The target is a MerR family transcriptional regulator.

Target sequence: MAREKYILVSHYCKHAQIEDSFLKNLHEYGLVTFEKKENDVFIDEKDISEIEKMFRLHTDLGINFEGLDAIKQMLKRMKKMEKQLDLLQKKLGFYQTN

Starting binder: NSSEESAEEFQEALEMAEEAAEELIEELGSSPIMKLLISIAAGLAAVFLHRKARKSGSKVTREQARSGVKKLVDFFIDVFNN

Here is the predicted structure of the unmutated complex.
């Protein structure tokens, strides 16, 4: 029961045909979180979809780890700006309705 | 390859990626932020796919452009909505 939502990295990489080094590099760049228990390394099952998307971008488009990190940071900044625009639009609505 | 030939091949890749972007805008909706994300994905797909094709002595195909843009947009949406 303790591991229902976590997956052993070595087993996952074998099943998904993804090199262990790819996940280690994602971790080094802060793109995935590892849970270490007893000498084994685990990942959260909910992160698998994003990991696989990053893997395919890497293999199919040749985007390196620095590129993946830069893209994620750019998207986070864009999301922050989109939230600020939404707040400003709501403030304009309140002003106009006085 | 000459610099003119490489520039023509990149332009072809960009045109194919932009076609895929237009298809995605029709499919996913035309909000300003979605259009921006899809446009960025098309540009990035063209750049990276062209670079990869040059290393292997090949050209970007229409299917590669379509697939690459879709993969980037899927990733963008996932990150943007988290």
């Amino acid at each position: 029961m303790a591991r229902e939502k976590y997956i052993l990295v070595s087993h996952y990489c074998k099943h998904a045909q993804i090199e262990d080094s790819f996940l280690k590099n994602l971790h080094e760049y802060g793109l995935v979180t590892f849970e270490k228990k007893e000498n084994d390394v685990f990942i959260d099952e909910k992160d698998i979809s994003e990991i696989e998307k990053m893997f395919r971008l890497h293999t199919d488009l040749g985007i390196n780890f620095e590129g993946l990190d830069a893209i994620k940071q750019m998207l986070k900044r864009m999301k922050k700006m989109e939230k600020q625009l939404d707040l400003l639009q709501k403030k304009l609505g309140f002003y106009q309705t006085n | 390859n000459s610099s003119e030939e490489s520039a023509e091949e990149f332009q072809e890749a960009l045109e194919m990626a932009e076609e895929a972007a237009e298809e995605l805008i029709e499919e996913l909706g035309s909000s300003p932020i979605m259009k921006l994300l899809i446009s960025i994905a098309a540009g990035l797909a063209a750049v990276f796919l062209h670079r990869k094709a040059r290393k292997s002595g090949s050209k970007v195909t229409r299917e590669q452009a379509r697939s690459g843009v879709k993969k980037l947009v899927d990733f963008f949406i996932d990150v943007f909505n988290n």

Every structure and every effect on binding described here is a computed prediction, not a measurement.

## L72→F + F80→L

The reference, the best design so far, is initially the starting binder. Its L72 rests on target L57 and L61, and its F80 on target M78, K79 and E82. Will the target be bound less tightly after L72→F + F80→L?

Yes, less tightly, the prediction says. F72 reaches additionally to target I63 and I71, while L80 trades the ring's packing partners for target L75. Either change could be responsible, and neither is kept.

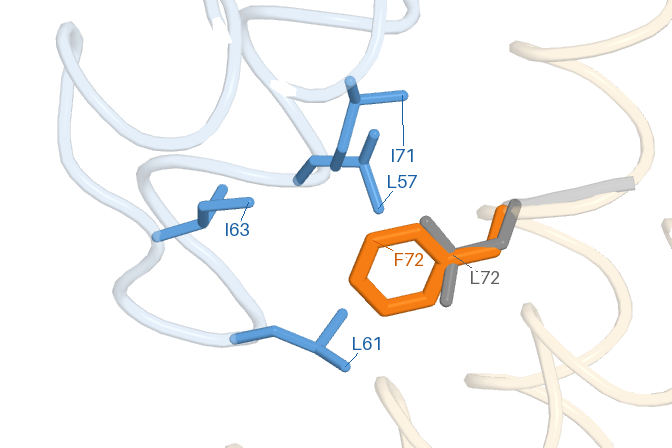
L72→F beside target L57, L61, I63 and I71, with the old side chain gray, the new one orange and target residues blue. Each close-up shows one of several predicted models, with close polar atoms joined by dashes; the discussion ignores those that don't recur across predictions.

## F48→V + F76→I

Binder F48 lies against target L61 and I63, and binder F76 against target I71 and L75. Is F48→V + F76→I a gain or a loss for binding?

Seemingly a large loss: no reliable complex is predicted. Two rings give way to smaller, beta-branched side chains, which may suit the helices poorly or leave gaps, but their effects cannot be separated.

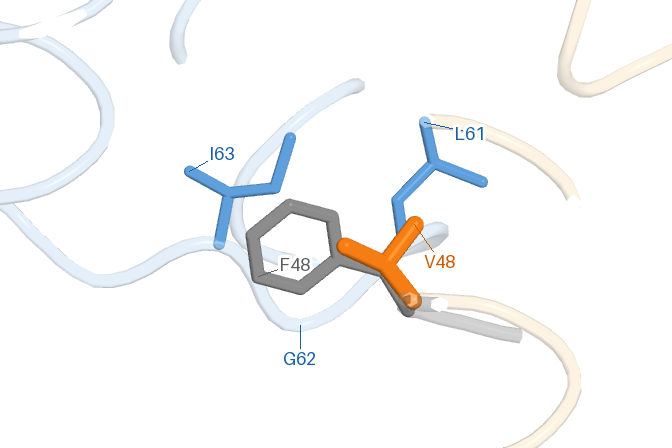
F48→V beside target L61, G62 and I63.

## I33→L

Binder I33 only grazes target M78 and E82. Should I worry that I33→L might wreck binding?

No, it is predicted to leave binding about the same. L33 just brushes target E82, so this position probably lies too far out for a similar side chain to matter. The reference keeps I33.

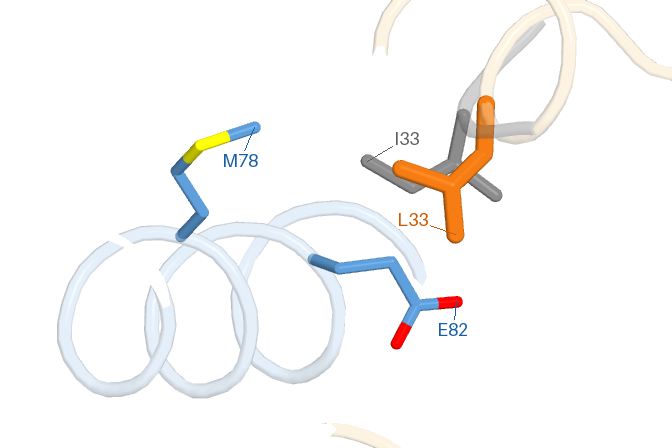
I33→L beside target M78 and E82.

## L72→Y

Binder L72 sits on the target's two leucines, L57 and L61. Should L72→Y be considered a gain-of-binding mutant?

No, it is predicted to lose a great deal of binding, and the binder finds no convincing placement. A bulky ring with a polar hydroxyl probably fits badly in this nonpolar patch. L72 stays.

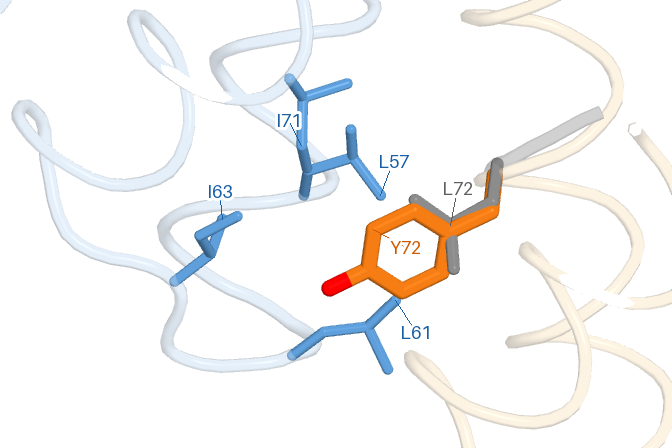
L72→Y beside target L57, L61, I63 and I71.

## F48→A

The ring of binder F48 covers target L61 and I63. Will the target be bound less tightly after F48→A?

No, more tightly, as modelled, and this mutant becomes the reference. A48 touches only target L61. Nearby, binder K52 gives up hydrogen bonds to the backbone of target T59 and D60 and settles against D60 and L61. Alanine favors helices, and its small size may let the surfaces seat better.

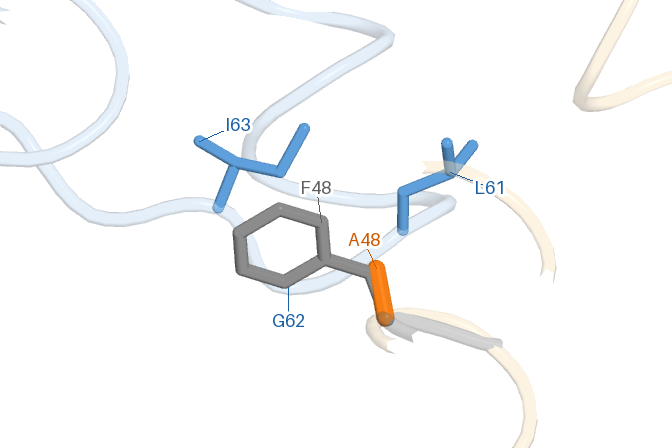
F48→A beside target L61, G62 and I63.

## K71→I

Binder K71 forms a salt bridge with target D60. Is K71→I a gain or a loss for binding?

Seemingly neither; the prediction is a wash. I71 lies against target R56 and L57, which may offset losing that bridge and another between binder D74 and target K53. The reference is unchanged.

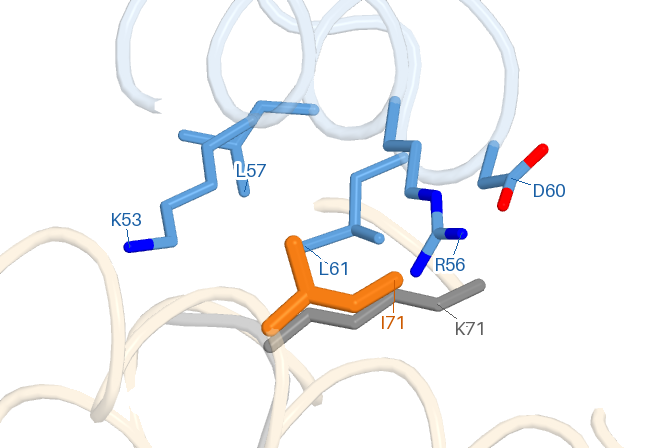
K71→I beside target K53, R56, L57, D60 and L61.

## A48→P

Binder A48, in the second helix, touches target L61. I'm worried A48→P might wreck binding. Should I be?

Yes, binding is predicted to worsen sharply, with no dependable arrangement of the two proteins. Proline cannot donate a backbone hydrogen bond and likely distorts the helix. A48 stays.

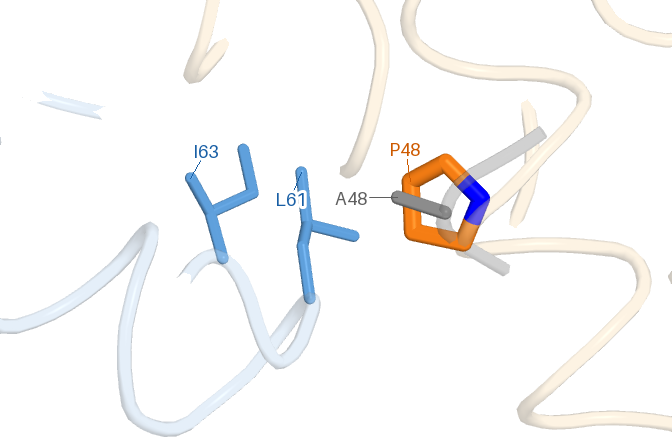
A48→P beside target L61 and I63.

## L72→V + F80→D

Binder L72 meets target L57 and L61. Binder F80 lies along target M78, K79 and E82, with a backbone hydrogen bond to K79. Does L72→V + F80→D count as gaining binding?

No, a heavy loss is predicted, and the complex becomes uncertain. Valine shortens one hydrophobic contact, and aspartate puts a negative charge near target E82. Either could hurt, and both are dropped.

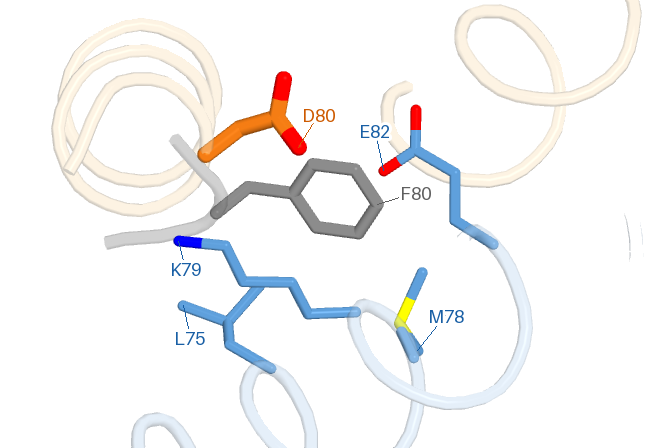
F80→D beside target L75, M78, K79 and E82.

## A48→V + F75→R

Binder A48 touches target L61, while binder F75 nestles among target E50, M54, L57, I71 and K72. Will the target be held less tightly after A48→V + F75→R?

Yes, far less tightly in the prediction, which yields no trustworthy complex. Burying arginine's charge in a largely nonpolar pocket is a plausible cause. However, V48 has now appeared in two such mutants, never alone, and may contribute. Neither change is kept.

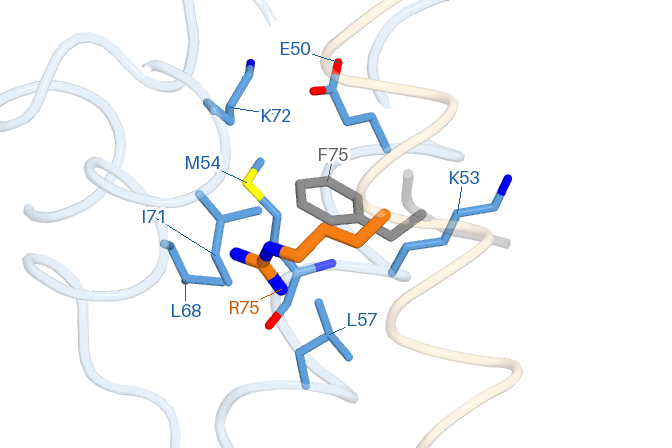
F75→R, laid onto the earlier design's pose, beside target E50, K53, M54, L57, L68, I71 and K72.

## K71→L

The reference still pairs binder K71 with target D60. Would you call K71→L a gain or a loss for binding?

A predicted gain, making this the new reference. L71 rests on target R56 and L57, and binder K52 recovers its hydrogen bond to the backbone of target T59. Isoleucine reached the same two residues without benefit, so hydrophobicity alone is not enough. Leucine's shape or greater helix preference may make the difference.

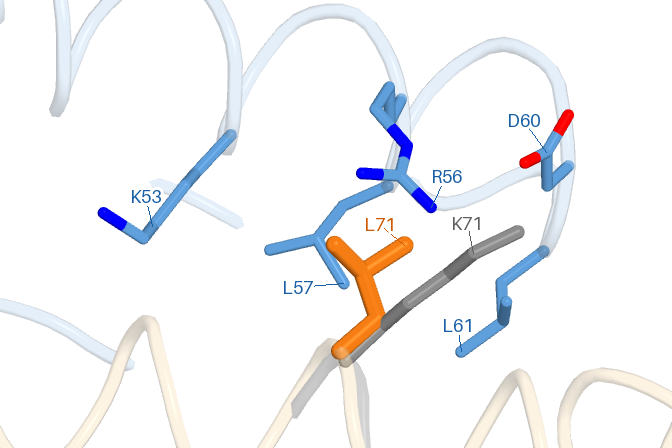
K71→L beside target K53, R56, L57, D60 and L61.

## F80→A

Binder F80 spreads over target M78, K79 and E82. Is there reason to fear for binding with F80→A?

Yes, it is predicted to weaken greatly. A80 offers only a backbone hydrogen bond to target K79, and a new contact between binder I33 and target E82 does not compensate. The ring's broad surface apparently anchors this end of the interface, and the reference retains it.

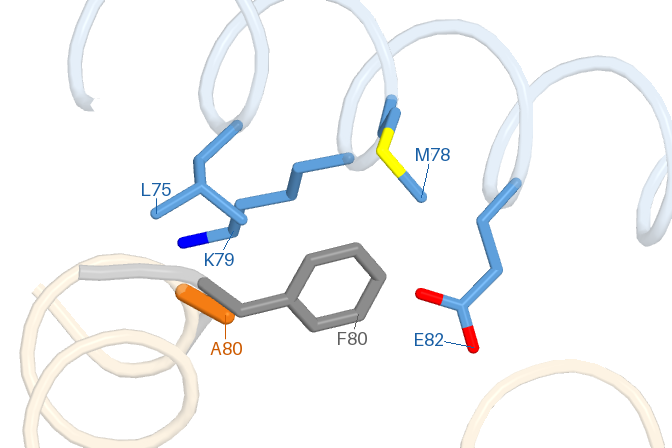
F80→A beside target L75, M78, K79 and E82.

## L72→I

Binder L72 bridges target L57 and L61. Should L72→I be considered a gain-of-binding mutant?

No, it loses binding in the prediction. I72 keeps target L61 but misses L57, and new contacts elsewhere do not make up for it. Since the two side chains are the same size, the site seems to select for leucine's shape. L72 stays.

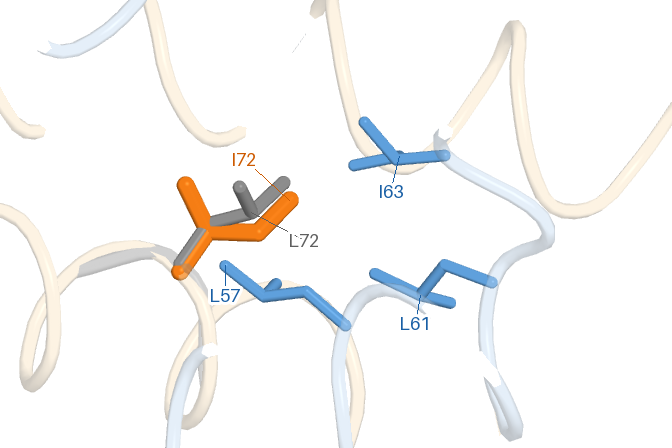
L72→I beside target L57, L61 and I63.

## L71→F + N82→H

Binder L71 leans on target R56 and L57, and the binder's terminal N82 skims target E50. Will binding be looser after L71→F + N82→H?

Yes, much looser, as computed. F71 adds target K53, and H82 makes no lasting contact. Binder D74 slips off target K53, and binder F75 loses target E50 and I71. The larger ring may displace its neighbors, though it is not tested alone. Both changes are discarded.

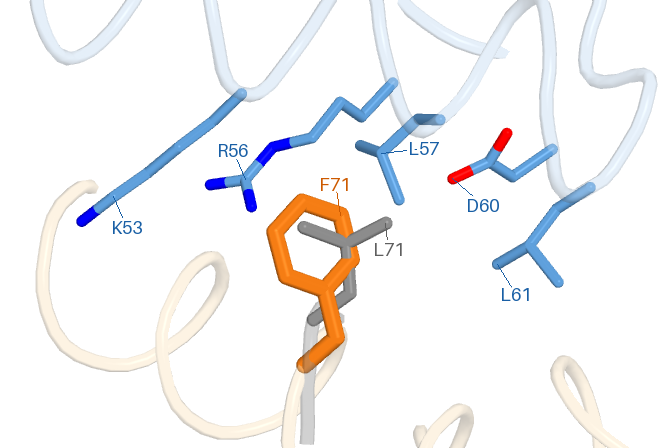
L71→F beside target K53, R56, L57, D60 and L61.

## D78→E + F80→Y

In this reference, binder D78 forms a salt bridge with target K53, and binder F80 covers target M78, K79 and E82. Is D78→E + F80→Y a gain or a loss for binding?

Seemingly a gain, by prediction, and both changes enter the reference. E78 keeps the bridge, lies against target S49 and E50, and hydrogen-bonds to S49. Y80 preserves the ring's packing and adds hydrogen bonds to target E82 and the backbone of M78. Both appear to add polar contacts at little cost, so neither gets sole credit.

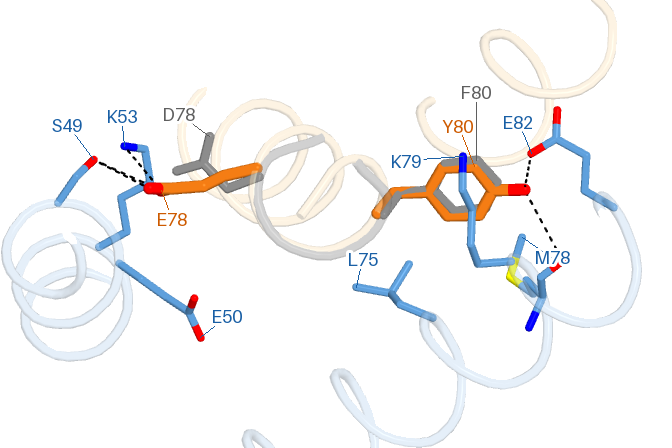
D78→E + F80→Y beside target S49, E50, K53, L75, M78, K79 and E82.

## L49→K + G68→F

Binder L49 presses on target L61, which binder G68 hardly reaches. Should I be worried about binding after L49→K + G68→F?

Yes, it is predicted to fall steeply. F68 now meets target L61, but K49 has no stable partner, and binder Y80 loses its hydrogen bond to the backbone of target M78. Losing the leucine, crowding from the new ring, or both could explain it. The reference stands.

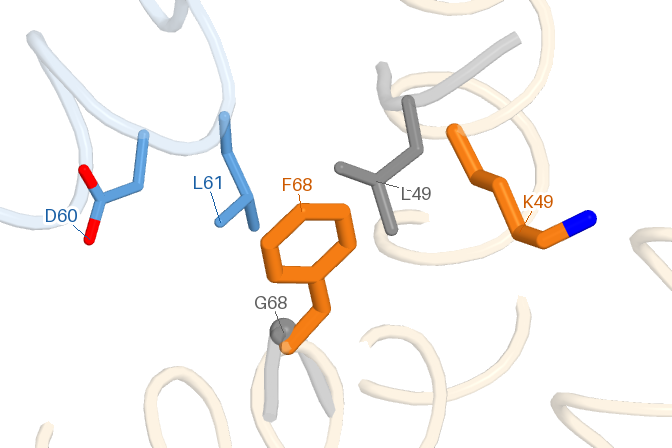
L49→K + G68→F beside target D60 and L61.

## L71→K + E78→D

Binder L71 contacts target R56 and L57, and binder E78 engages target S49, E50 and K53. Does L71→K + E78→D, restoring two starting residues, gain binding?

No, it is predicted to lose binding. K71 regains its salt bridge to target D60. D78 keeps target K53 but loses S49 and sits near the like charge of E50. The result agrees with leucine's earlier advantage at 71, without isolating the effect at 78. L71 and E78 remain.

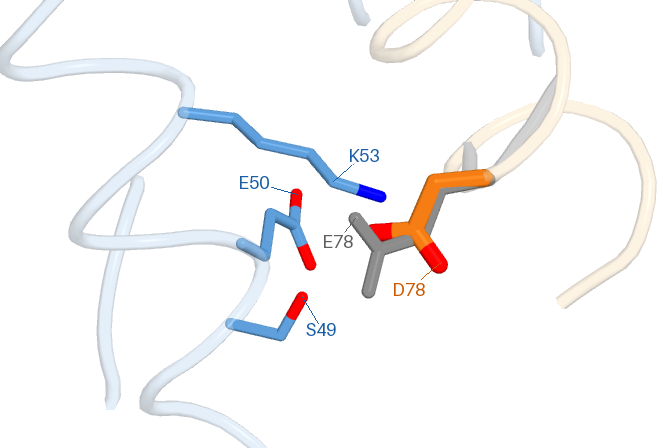
E78→D beside target S49, E50 and K53.

## L72→E

Binder L72 lies on nonpolar target L57 and L61. Will the target be bound less tightly after L72→E?

Yes, far less tightly, the model suggests. E72 makes only glancing contact with target L57, L61, I63 and I71, none of which can pair with its charge. That probably makes it costly to bury, and L72 is kept.

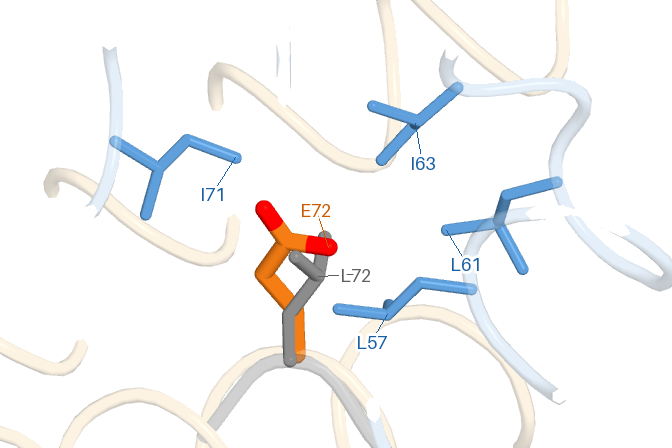
L72→E beside target L57, L61, I63 and I71.

## D74→K + Y80→W

Binder D74 rests against target K53. Binder Y80 covers target M78, K79 and E82, hydrogen-bonding to M78 and E82. Is D74→K + Y80→W a gain or a loss for binding?

Seemingly neither, as predicted binding hardly moves. K74 still touches target K53. W80 covers the same three residues, with a backbone hydrogen bond to K79 in place of tyrosine's bonds. Both changes may be tolerated, or their effects may cancel. The reference is unchanged.

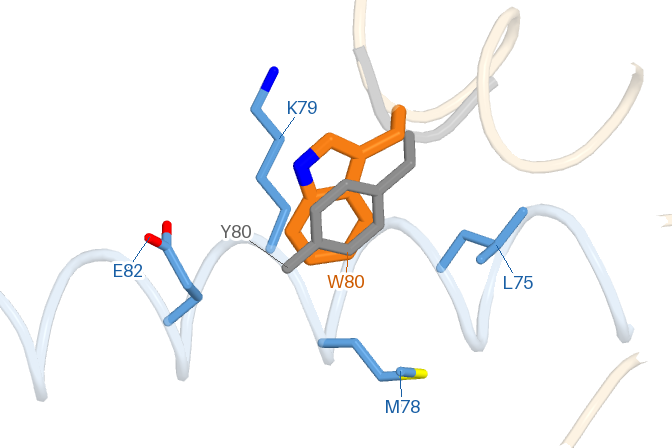
Y80→W beside target L75, M78, K79 and E82.

## What does this target want from a binder?

The best design carries F48→A + K71→L + D78→E + F80→Y and is predicted to bind far better than the starting binder, with a confidently modelled interface.

Its sequence: NSSEESAEEFQEALEMAEEAAEELIEELGSSPIMKLLISIAAGLAAVALHRKARKSGSKVTREQARSGVKLLVDFFIEVYNN

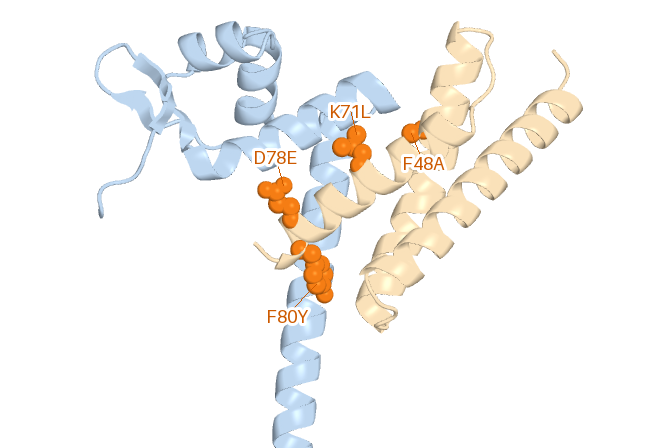
The whole final complex, with the target pale blue, the binder pale orange and side chains that differ from the start as orange spheres.

The predictions favor a hydrophobic face built from the binder's second and third helices. Leucine is preferred at binder 72, against target L57 and L61, and at binder 71, against target R56 and L57, where it outperforms a salt-bridging lysine. Binder 48 does best as a small alanine. Binder F75 and F76 fill the middle of the interface and L49 covers target L61, although these are changed only in pairs. Binder L36, L37, I40, L44 and V79 add untested packing.

At binder 80, the predictions favor an aromatic ring over target M78, K79 and E82. The best design pairs tyrosine there with glutamate at binder 78, which reaches target S49 and K53.

They argue against proline at binder 48, alanine at 80, and tyrosine, glutamate or even isoleucine at 72. Paired changes also caution against valine at 48 and charges at 49, 75 or 80. Extra contacts alone do not guarantee better predicted binding, and how well each side chain fits seems to matter more.